A tyrosine on a β-strand lies at the heart of this site on hisH, a subunit of imidazole glycerol phosphate synthase from Cyanidium caldarium. Lysines and hydrophobic residues share the site's strands, and an adjoining loop presents an arginine and a phenylalanine. The binder is a 121-residue nanobody.

Target sequence: MKNIGIINCGMGNLHSVSNAISNIGFNPVIINASKDLVSFACSALVLPGVGSFDLAIDRLEKKNLIEPVKLWIQEDRPFVGICLGLQLLFEGSDEGSKPGLKIFNGYVSQFKHSLVKKVPHMGWNKLYFNRFNTIDNLVPHYFHYDLQPWAYFVHSYYIEPKDCYTFNTTSLTFYGKQKIVSSISYNNILATQFHPEKSGLFGLFILKRFLSSY

Starting nanobody: EVQLVESGGGLVQAGGSLRLFCAASGFTFSSFFMAWLRQAPGKRREWVAMLNTGGETTYADSVKDRFTISRDNAKNTVSLQMNSLKPEDTAIYFCATEVWFTSSEFYTSYWGQGTQVTVSS

Predicted structure:
Amino acid sequence: MKNIGIINCGMGNLHSVSNAISNIGFNPVIINASKDLVSFACSALVLPGVGSFDLAIDRLEKKNLIEPVKLWIQEDRPFVGICLGLQLLFEGSDEGSKPGLKIFNGYVSQFKHSLVKKVPHMGWNKLYFNRFNTIDNLVPHYFHYDLQPWAYFVHSYYIEPKDCYTFNTTSLTFYGKQKIVSSISYNNILATQFHPEKSGLFGLFILKRFLSSY
Amino acid sequence: EVQLVESGGGLVQAGGSLRLFCAASGFTFSSFFMAWLRQAPGKRREWVAMLNTGGETTYADSVKDRFTISRDNAKNTVSLQMNSLKPEDTAIYFCATEVWFTSSEFYTSYWGQGTQVTVSS
């Protein structure tokens, strides 16, 4: 049974993520320090989170996890970012002043009242996929079974990538008039604005497909 | 400003061929997946063909093996070669940027005014 490291940045419901990982046949282990990555021999790493961008960065710094996470990604090891964990991969956020992990070029922006009526974007919403940028042929299998790709969202900020050459946008979602990049991939990174751990069978399916590839 | 201008439409007999062209401007053309859509009278707009930046192509089942999408990054053009045309291919054809799918719907950010293709029996 493979160990999946779940980074504890002190934010978000690690219980939901741990349960999802267990349900799909892996062993979730909580990462509180860089030593835990080695001692558990993790095969993949999950960065979950909700809430404040700056607070998450600060807590990762205090746990000395910034550089180990960057190194993990630089070594092309399997990585999943969820909600805030997607946003932290970028350069920074309108929410705060601290730099992100700067894995990708671009910025995290606040929703504009001219485009959306209610913040946060909270609830179930549709995902739109293209036919090229899918992990492990997920989209063809999903459409073959005529399953509607819905996922659960709860966020007040969204990513605005600067350079699409750096990564693949794997799904879009629309909230009011705002187009949202709802998932991305790059090498062995899968990152989602939605919460796959709260998105029913679809969410478990995409996590299982990604983590089973390693 | 993004502009997509289609040309090459016209009247053709069933079994014939036609080549559509799309001139693109106002964006970094080589960075975008490109597509063709079509809309028959009284029908919803449907996706026909798509081509990524690396030359991979995909087609709707109804046109597979009859239509070929291609691009010329030097000229910022996309073309659609349509062979073995059928009356059911009669539609306005639109050049578009990347297409995104849900189970029964799709989205694209930009598309042109279209060019009419009419296939007579």

Every structure and binding outcome here is computed, and nothing has been measured. Numbering runs sequentially along each chain rather than following an antibody scheme. All mutations are in the binder, and each mutant is compared with its parent, the best design up to that point.

At the start, the binder's CDR3 lies across the target's Tyr128 and its neighbours, while CDR2 rests against the target loop bearing Arg131 and Phe132.

Is Ser109Asn predicted to weaken or strengthen binding to the target?

Result: Neither; predicted binding holds steady. In the parent, CDR3's Ser109 hydrogen-bonds to the target's Lys179, whereas asparagine only grazes it. Elsewhere the binder picks up packing against target Thr166 and Phe167, while its Trp100 loses touch with target Thr170 and Ser171. These shifts may offset one another. The parent is kept.

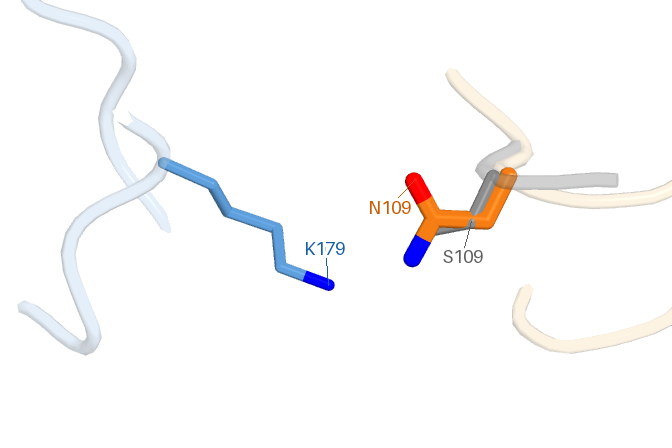
Ser109Asn beside target Lys179, with the old side chain in gray, the new one in orange and the target in blue. In every panel, a dashed line is a polar contact in that particular model; the text counts only contacts that most of the models share.

Does Thr102Ile + Ser109Lys push the expected affinity up or down?

Result: Down, in the prediction. The parent's Thr102, in CDR3, rests on target Tyr128, and its Ser109 bonds to target Lys179. The mutant cannot be placed reliably, so its contacts are unknown. A new lysine facing a target lysine could be repelled, but the isoleucine may be just as responsible. Neither mutation is carried forward.

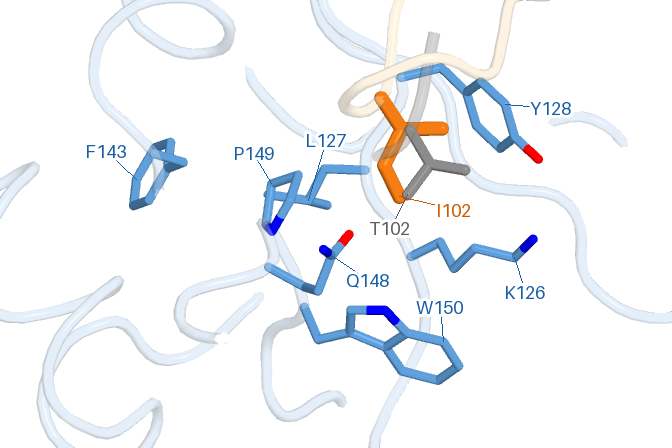
Thr102Ile among target residues including Lys126, Leu127, Tyr128 and Gln148.

Would you classify Thr58Asp + Ser109Asp as affinity-enhancing, affinity-reducing or neutral?

Result: Affinity-enhancing, as modelled. In CDR2, Thr58 lies against target Arg131 and Phe132; aspartate keeps the phenylalanine contact and forms a salt bridge with the arginine. At binder position 109, the hydrogen bond to target Lys179 becomes a salt bridge too. The binder's Val99 also gains a backbone hydrogen bond to target Asn130.

Each carboxylate meets a positive side chain, so charge pairing is the likely reason, which would also fit the lack of benefit from uncharged Asn109. Neither aspartate is tested alone, so their shares are unknown. This mutant becomes the parent.

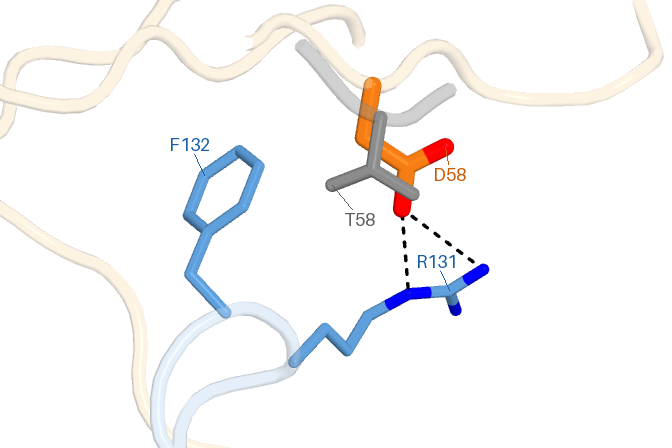
Thr58Asp with target Arg131 and Phe132.

Is Trp100Ile + Tyr107Leu favourable or unfavourable for binding?

Result: Predicted to be strongly unfavourable. In the parent's CDR3, Trp100 spreads over target Tyr128, Phe129, Asn130, Thr169, Ser171 and Leu172, while Tyr107 meets target Tyr128, Phe174 and Lys179. No trustworthy bound arrangement emerges for the mutant. Isoleucine and leucine are hydrophobic, but probably cannot cover these strands as broad, flat rings do. Which loss matters more is unresolved, and the parent stays.

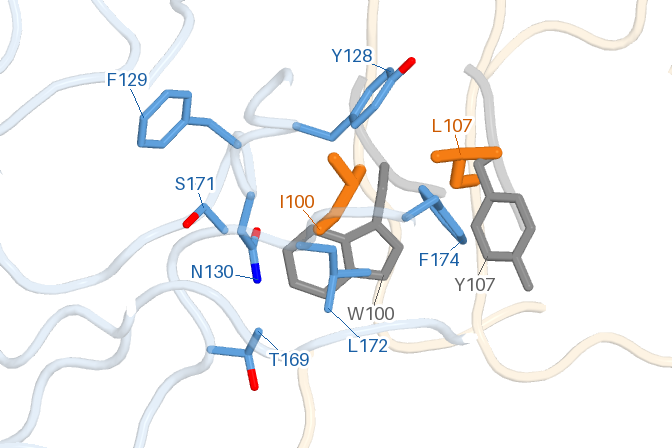
Trp100Ile + Tyr107Leu with target residues including Tyr128, Phe129, Leu172 and Phe174.

Briefly, what does Phe32Tyr + Thr102Ile do to binding?

Result: It greatly impairs predicted binding. The binder's Phe32, in CDR1, has no consistent target contact, while its Thr102 now touches target Tyr128 and Gln148. The mutant's position is too uncertain for new contacts to be read. Thr102Ile has now appeared in two poorer mutants, which casts suspicion on it without isolating it. Both mutations are dropped.

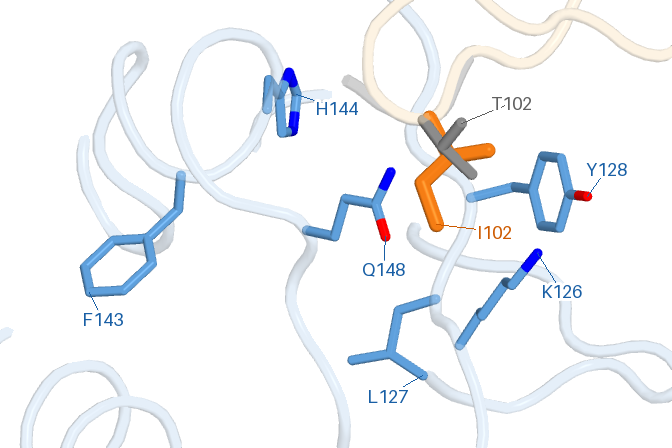
Thr102Ile with nearby target residues, among them Tyr128, Phe143, His144 and Gln148.

Does Phe32Thr + Val99Gln make the nanobody bind the target better?

Result: No, it is predicted to bind far worse. Of these two parent residues, only CDR3's Val99 has a stable target contact, its backbone hydrogen bond to Asn130. The mutant yields no dependable complex, and the contacts do not explain why, since glutamine has the same backbone groups. Replacing two hydrophobic side chains with polar ones might unsettle the binder's own loops. The parent is unchanged.

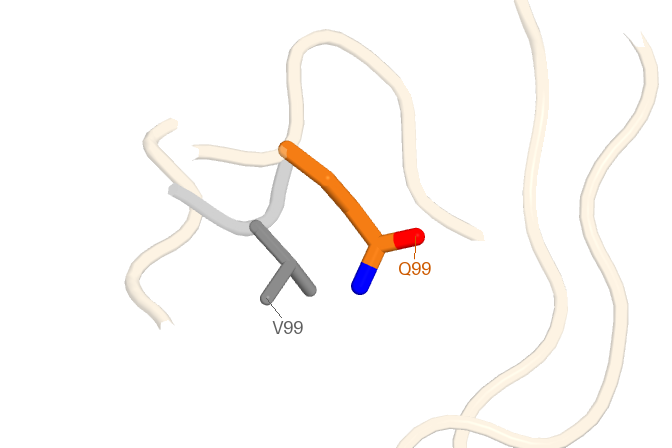
Val99Gln, with no target residue near enough to be drawn.

Does Phe32His + Leu51Ile weaken or strengthen binding?

Result: It strengthens computed binding. Like the phenylalanine it replaces, the binder's His32 makes no lasting target contact in this model, and either residue at CDR2 position 51 merely brushes target Phe132. The binder's Glu56 also stops packing against that ring. These contacts do not account for the gain; an effect on loop shape is possible. Both mutations pass into the new parent.

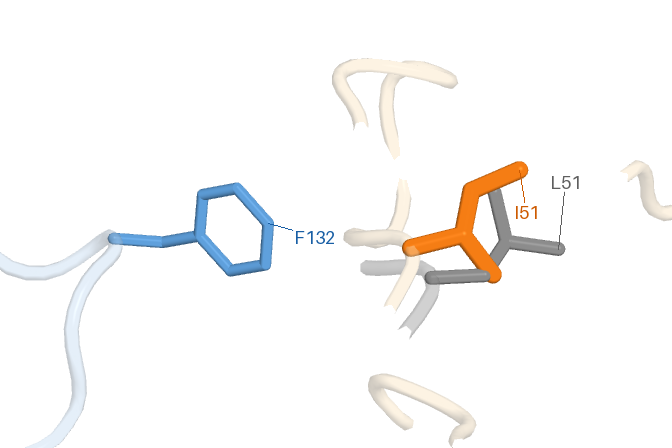
Leu51Ile near target Phe132.

Which way does His32Ile push the binder's affinity, up or down?

Result: Neither direction, the prediction suggests. Isoleucine just reaches target Tyr165, where histidine has no regular partner. Elsewhere, binder Glu56 returns to target Phe132, binder Glu98 hydrogen-bonds to target Asn130, and binder Thr102 trades target Gln148 for Pro149. The binder's Ser103 loses its bond to Gln148 as well. Histidine's particular chemistry therefore seems dispensable here, though the parent retains it.

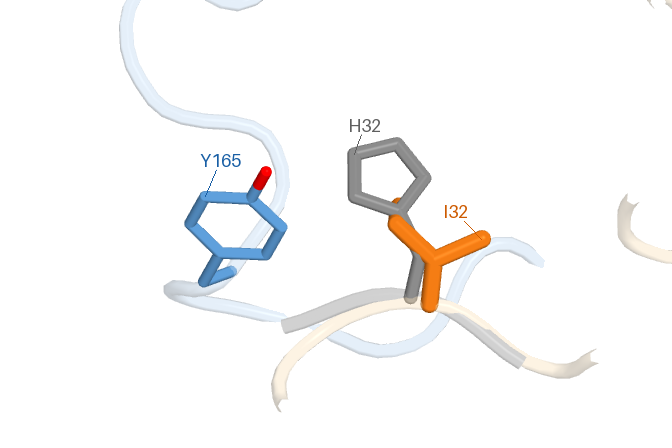
His32Ile near target Tyr165.

Is the Ser103Gln mutant affinity-enhancing, affinity-reducing or neutral?

Result: Slightly affinity-reducing, by prediction. CDR3's Ser103 sits against target Gln148 and makes a backbone hydrogen bond with it. The longer glutamine bonds to the target backbone at Tyr145, Asp146 and Gln148, and leans on Tyr145 and Asp146.

Although CDR1 also gains some packing, the binder's Trp47, Met50 and Phe101 all lose contact with target Arg131, and its Glu56 approaches the like-charged target Asp136. The local gains appear to be paid for elsewhere in the interface. The parent is kept.

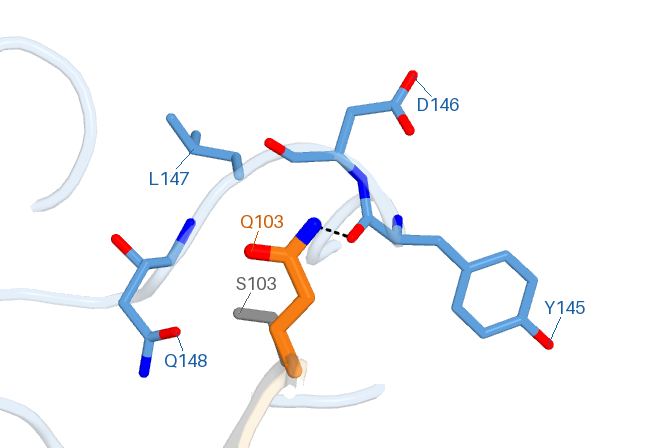
Ser103Gln with target Tyr145, Asp146, Leu147 and Gln148.

Would you call Ser103Val favourable or unfavourable for binding?

Result: Neither; it looks neutral in the model. Valine preserves serine's backbone hydrogen bond and packing with target Gln148, and also nestles against target Phe143, Asp146 and Leu147. Binder Glu98 gains a hydrogen bond to target Thr166. The added contact brings no clear predicted benefit, and the parent stays as it is.

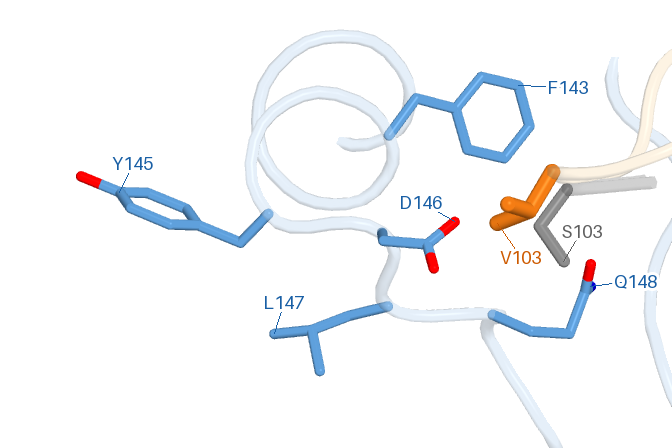
Ser103Val with target residues including Phe143, Asp146, Leu147 and Gln148.

In short, how does Ser103Gly affect binding?

Result: It improves predicted binding. Serine's contacts with target Gln148 give way to a hydrogen bond between the backbones of the glycine and target Leu147. Next door, binder Thr102 leaves Gln148 and bonds to the backbone of target Leu127, while binder Glu105 loses its hydrogen bond and packing with target Tyr128.

Glycine has no side chain and allows backbone angles that other residues resist. It plausibly lets CDR3 settle against the target's main chain in a way that serine, valine and glutamine do not. This mutant becomes the parent.

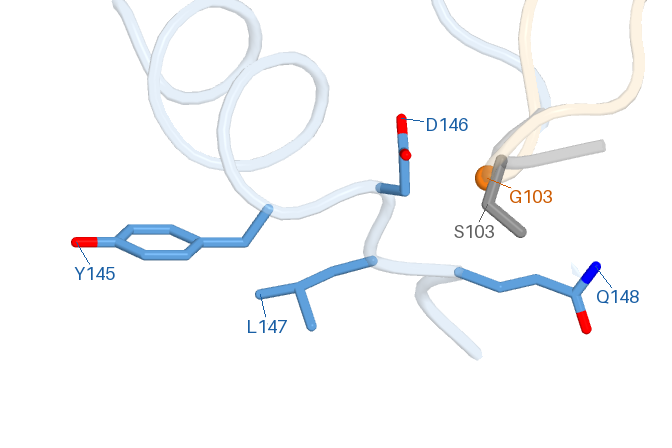
Ser103Gly beside the target stretch from Tyr145 to Gln148.

Does the nanobody bind any better with Phe33Thr + Thr102Leu?

Result: No, it is expected to bind worse. CDR1's Phe33 covers target Asn130, Phe132 and Asn133, whereas threonine reaches only Phe132. At binder position 102, leucine keeps target Lys126 and Tyr128 and adds Pro149, but lacks threonine's bond to the Leu127 backbone.

The binder's Thr53 and Glu98 gain contacts, yet its Val99 loses the bond to target Asn130, its Glu105 the salt bridge to target Lys126, and its Tyr107 the packing against target Tyr128. Either the missing ring or the missing hydroxyl could be behind this. Neither mutation is kept.

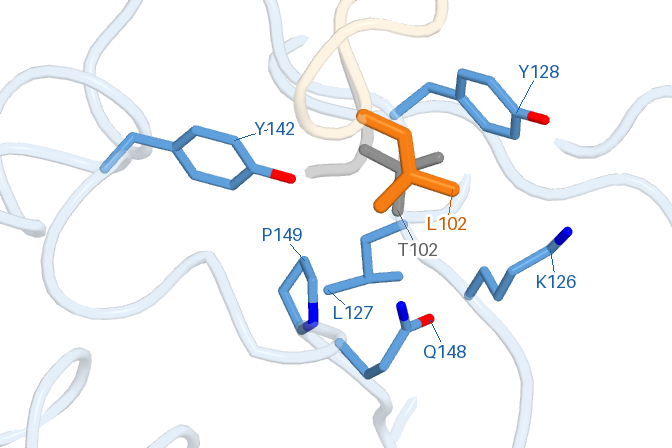
Thr102Leu with target residues including Lys126, Leu127, Tyr128 and Pro149.

Is binding weakened or strengthened by Phe101Gln + Thr102Met?

Result: Greatly weakened, according to the prediction. At binder position 101, glutamine keeps the main-chain hydrogen bond with target Phe129 but loses the ring's packing against target Arg131 and Phe143. Methionine spreads across target Lys126, Leu127, Tyr128, Gln148, Pro149 and Trp150, without threonine's hydrogen bond. Binder Tyr107 also slips off target Tyr128.

New hydrogen bonds from the binder's Ser31, Gly103 and Glu105 apparently do not compensate. The two mutations' effects cannot be separated, and the parent stands.

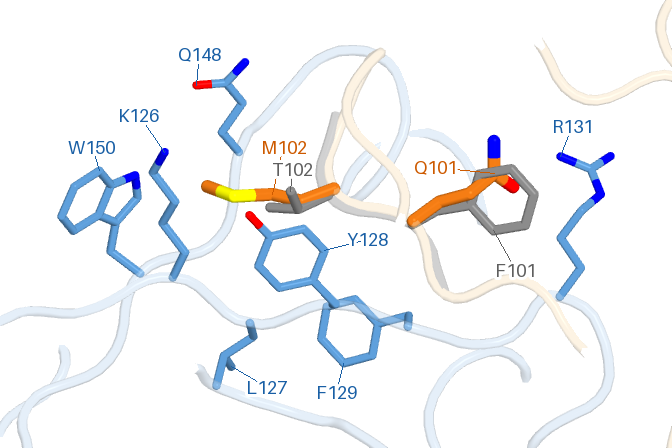
Phe101Gln + Thr102Met with target residues including Leu127, Tyr128, Phe129 and Arg131.

In your view, does His32Glu + Gly103Thr move affinity up or down?

Result: Sharply down, as computed. In this parent, His32 rests against target Tyr165 and Gly103 pairs with the backbone of target Leu147. The mutant finds no convincing position on the target. Threonine may disturb the backbone fit, but similarly shaped valine does about as well as serine there, so the new charge at binder position 32 may also matter. Neither mutation is carried forward.

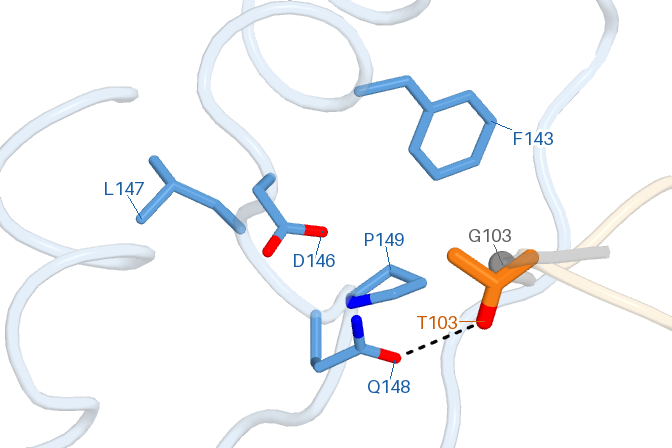
Gly103Thr with target Phe143, Asp146, Leu147, Gln148 and Pro149.

The best design overall is the starting nanobody with Phe32His + Leu51Ile + Thr58Asp + Ser103Gly + Ser109Asp. It is predicted to bind far better than the start, with moderate confidence in the modelled interface.

Final nanobody: EVQLVESGGGLVQAGGSLRLFCAASGFTFSSHFMAWLRQAPGKRREWVAMINTGGETDYADSVKDRFTISRDNAKNTVSLQMNSLKPEDTAIYFCATEVWFTGSEFYTDYWGQGTQVTVSS

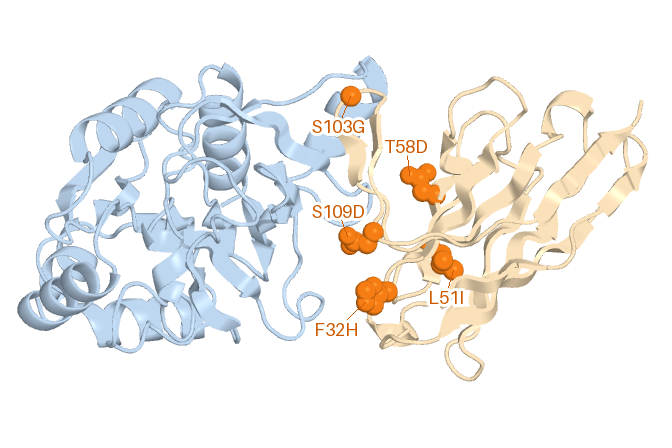
The whole final complex, with the target in pale blue, the binder in pale orange and the side chains that differ from the start as orange spheres.

Against this target, the predictions favour an aromatic CDR3. The binder's Trp100 and Tyr107 cover the strands around target Tyr128, and its Phe101 meets target Arg131 and Phe143. The binder's Phe33, Trp47 and Met50 add bulky, hydrophobic contact with the target loop around Arg131 and Phe132. Acidic residues are favoured opposite the target's positive charges: binder Asp58, Glu105 and Asp109 pair with target Arg131, Lys126 and Lys179, respectively.

The models also prefer small residues where CDR3 approaches the target's backbone, with glycine at binder position 103 and, less certainly, a hydrogen-bonding threonine at 102. Binder position 32 accepts histidine or isoleucine about equally.

The predictions argue against removing the binder's rings at 33, 100, 101 and 107, placing larger hydrophobic residues at 102, glutamine at 99 or lysine at 109, although each of these warnings rests on paired mutations. They give no reason to enlarge a side chain merely to add contacts, especially when it disturbs the packing around the target's Arg131 or Tyr128.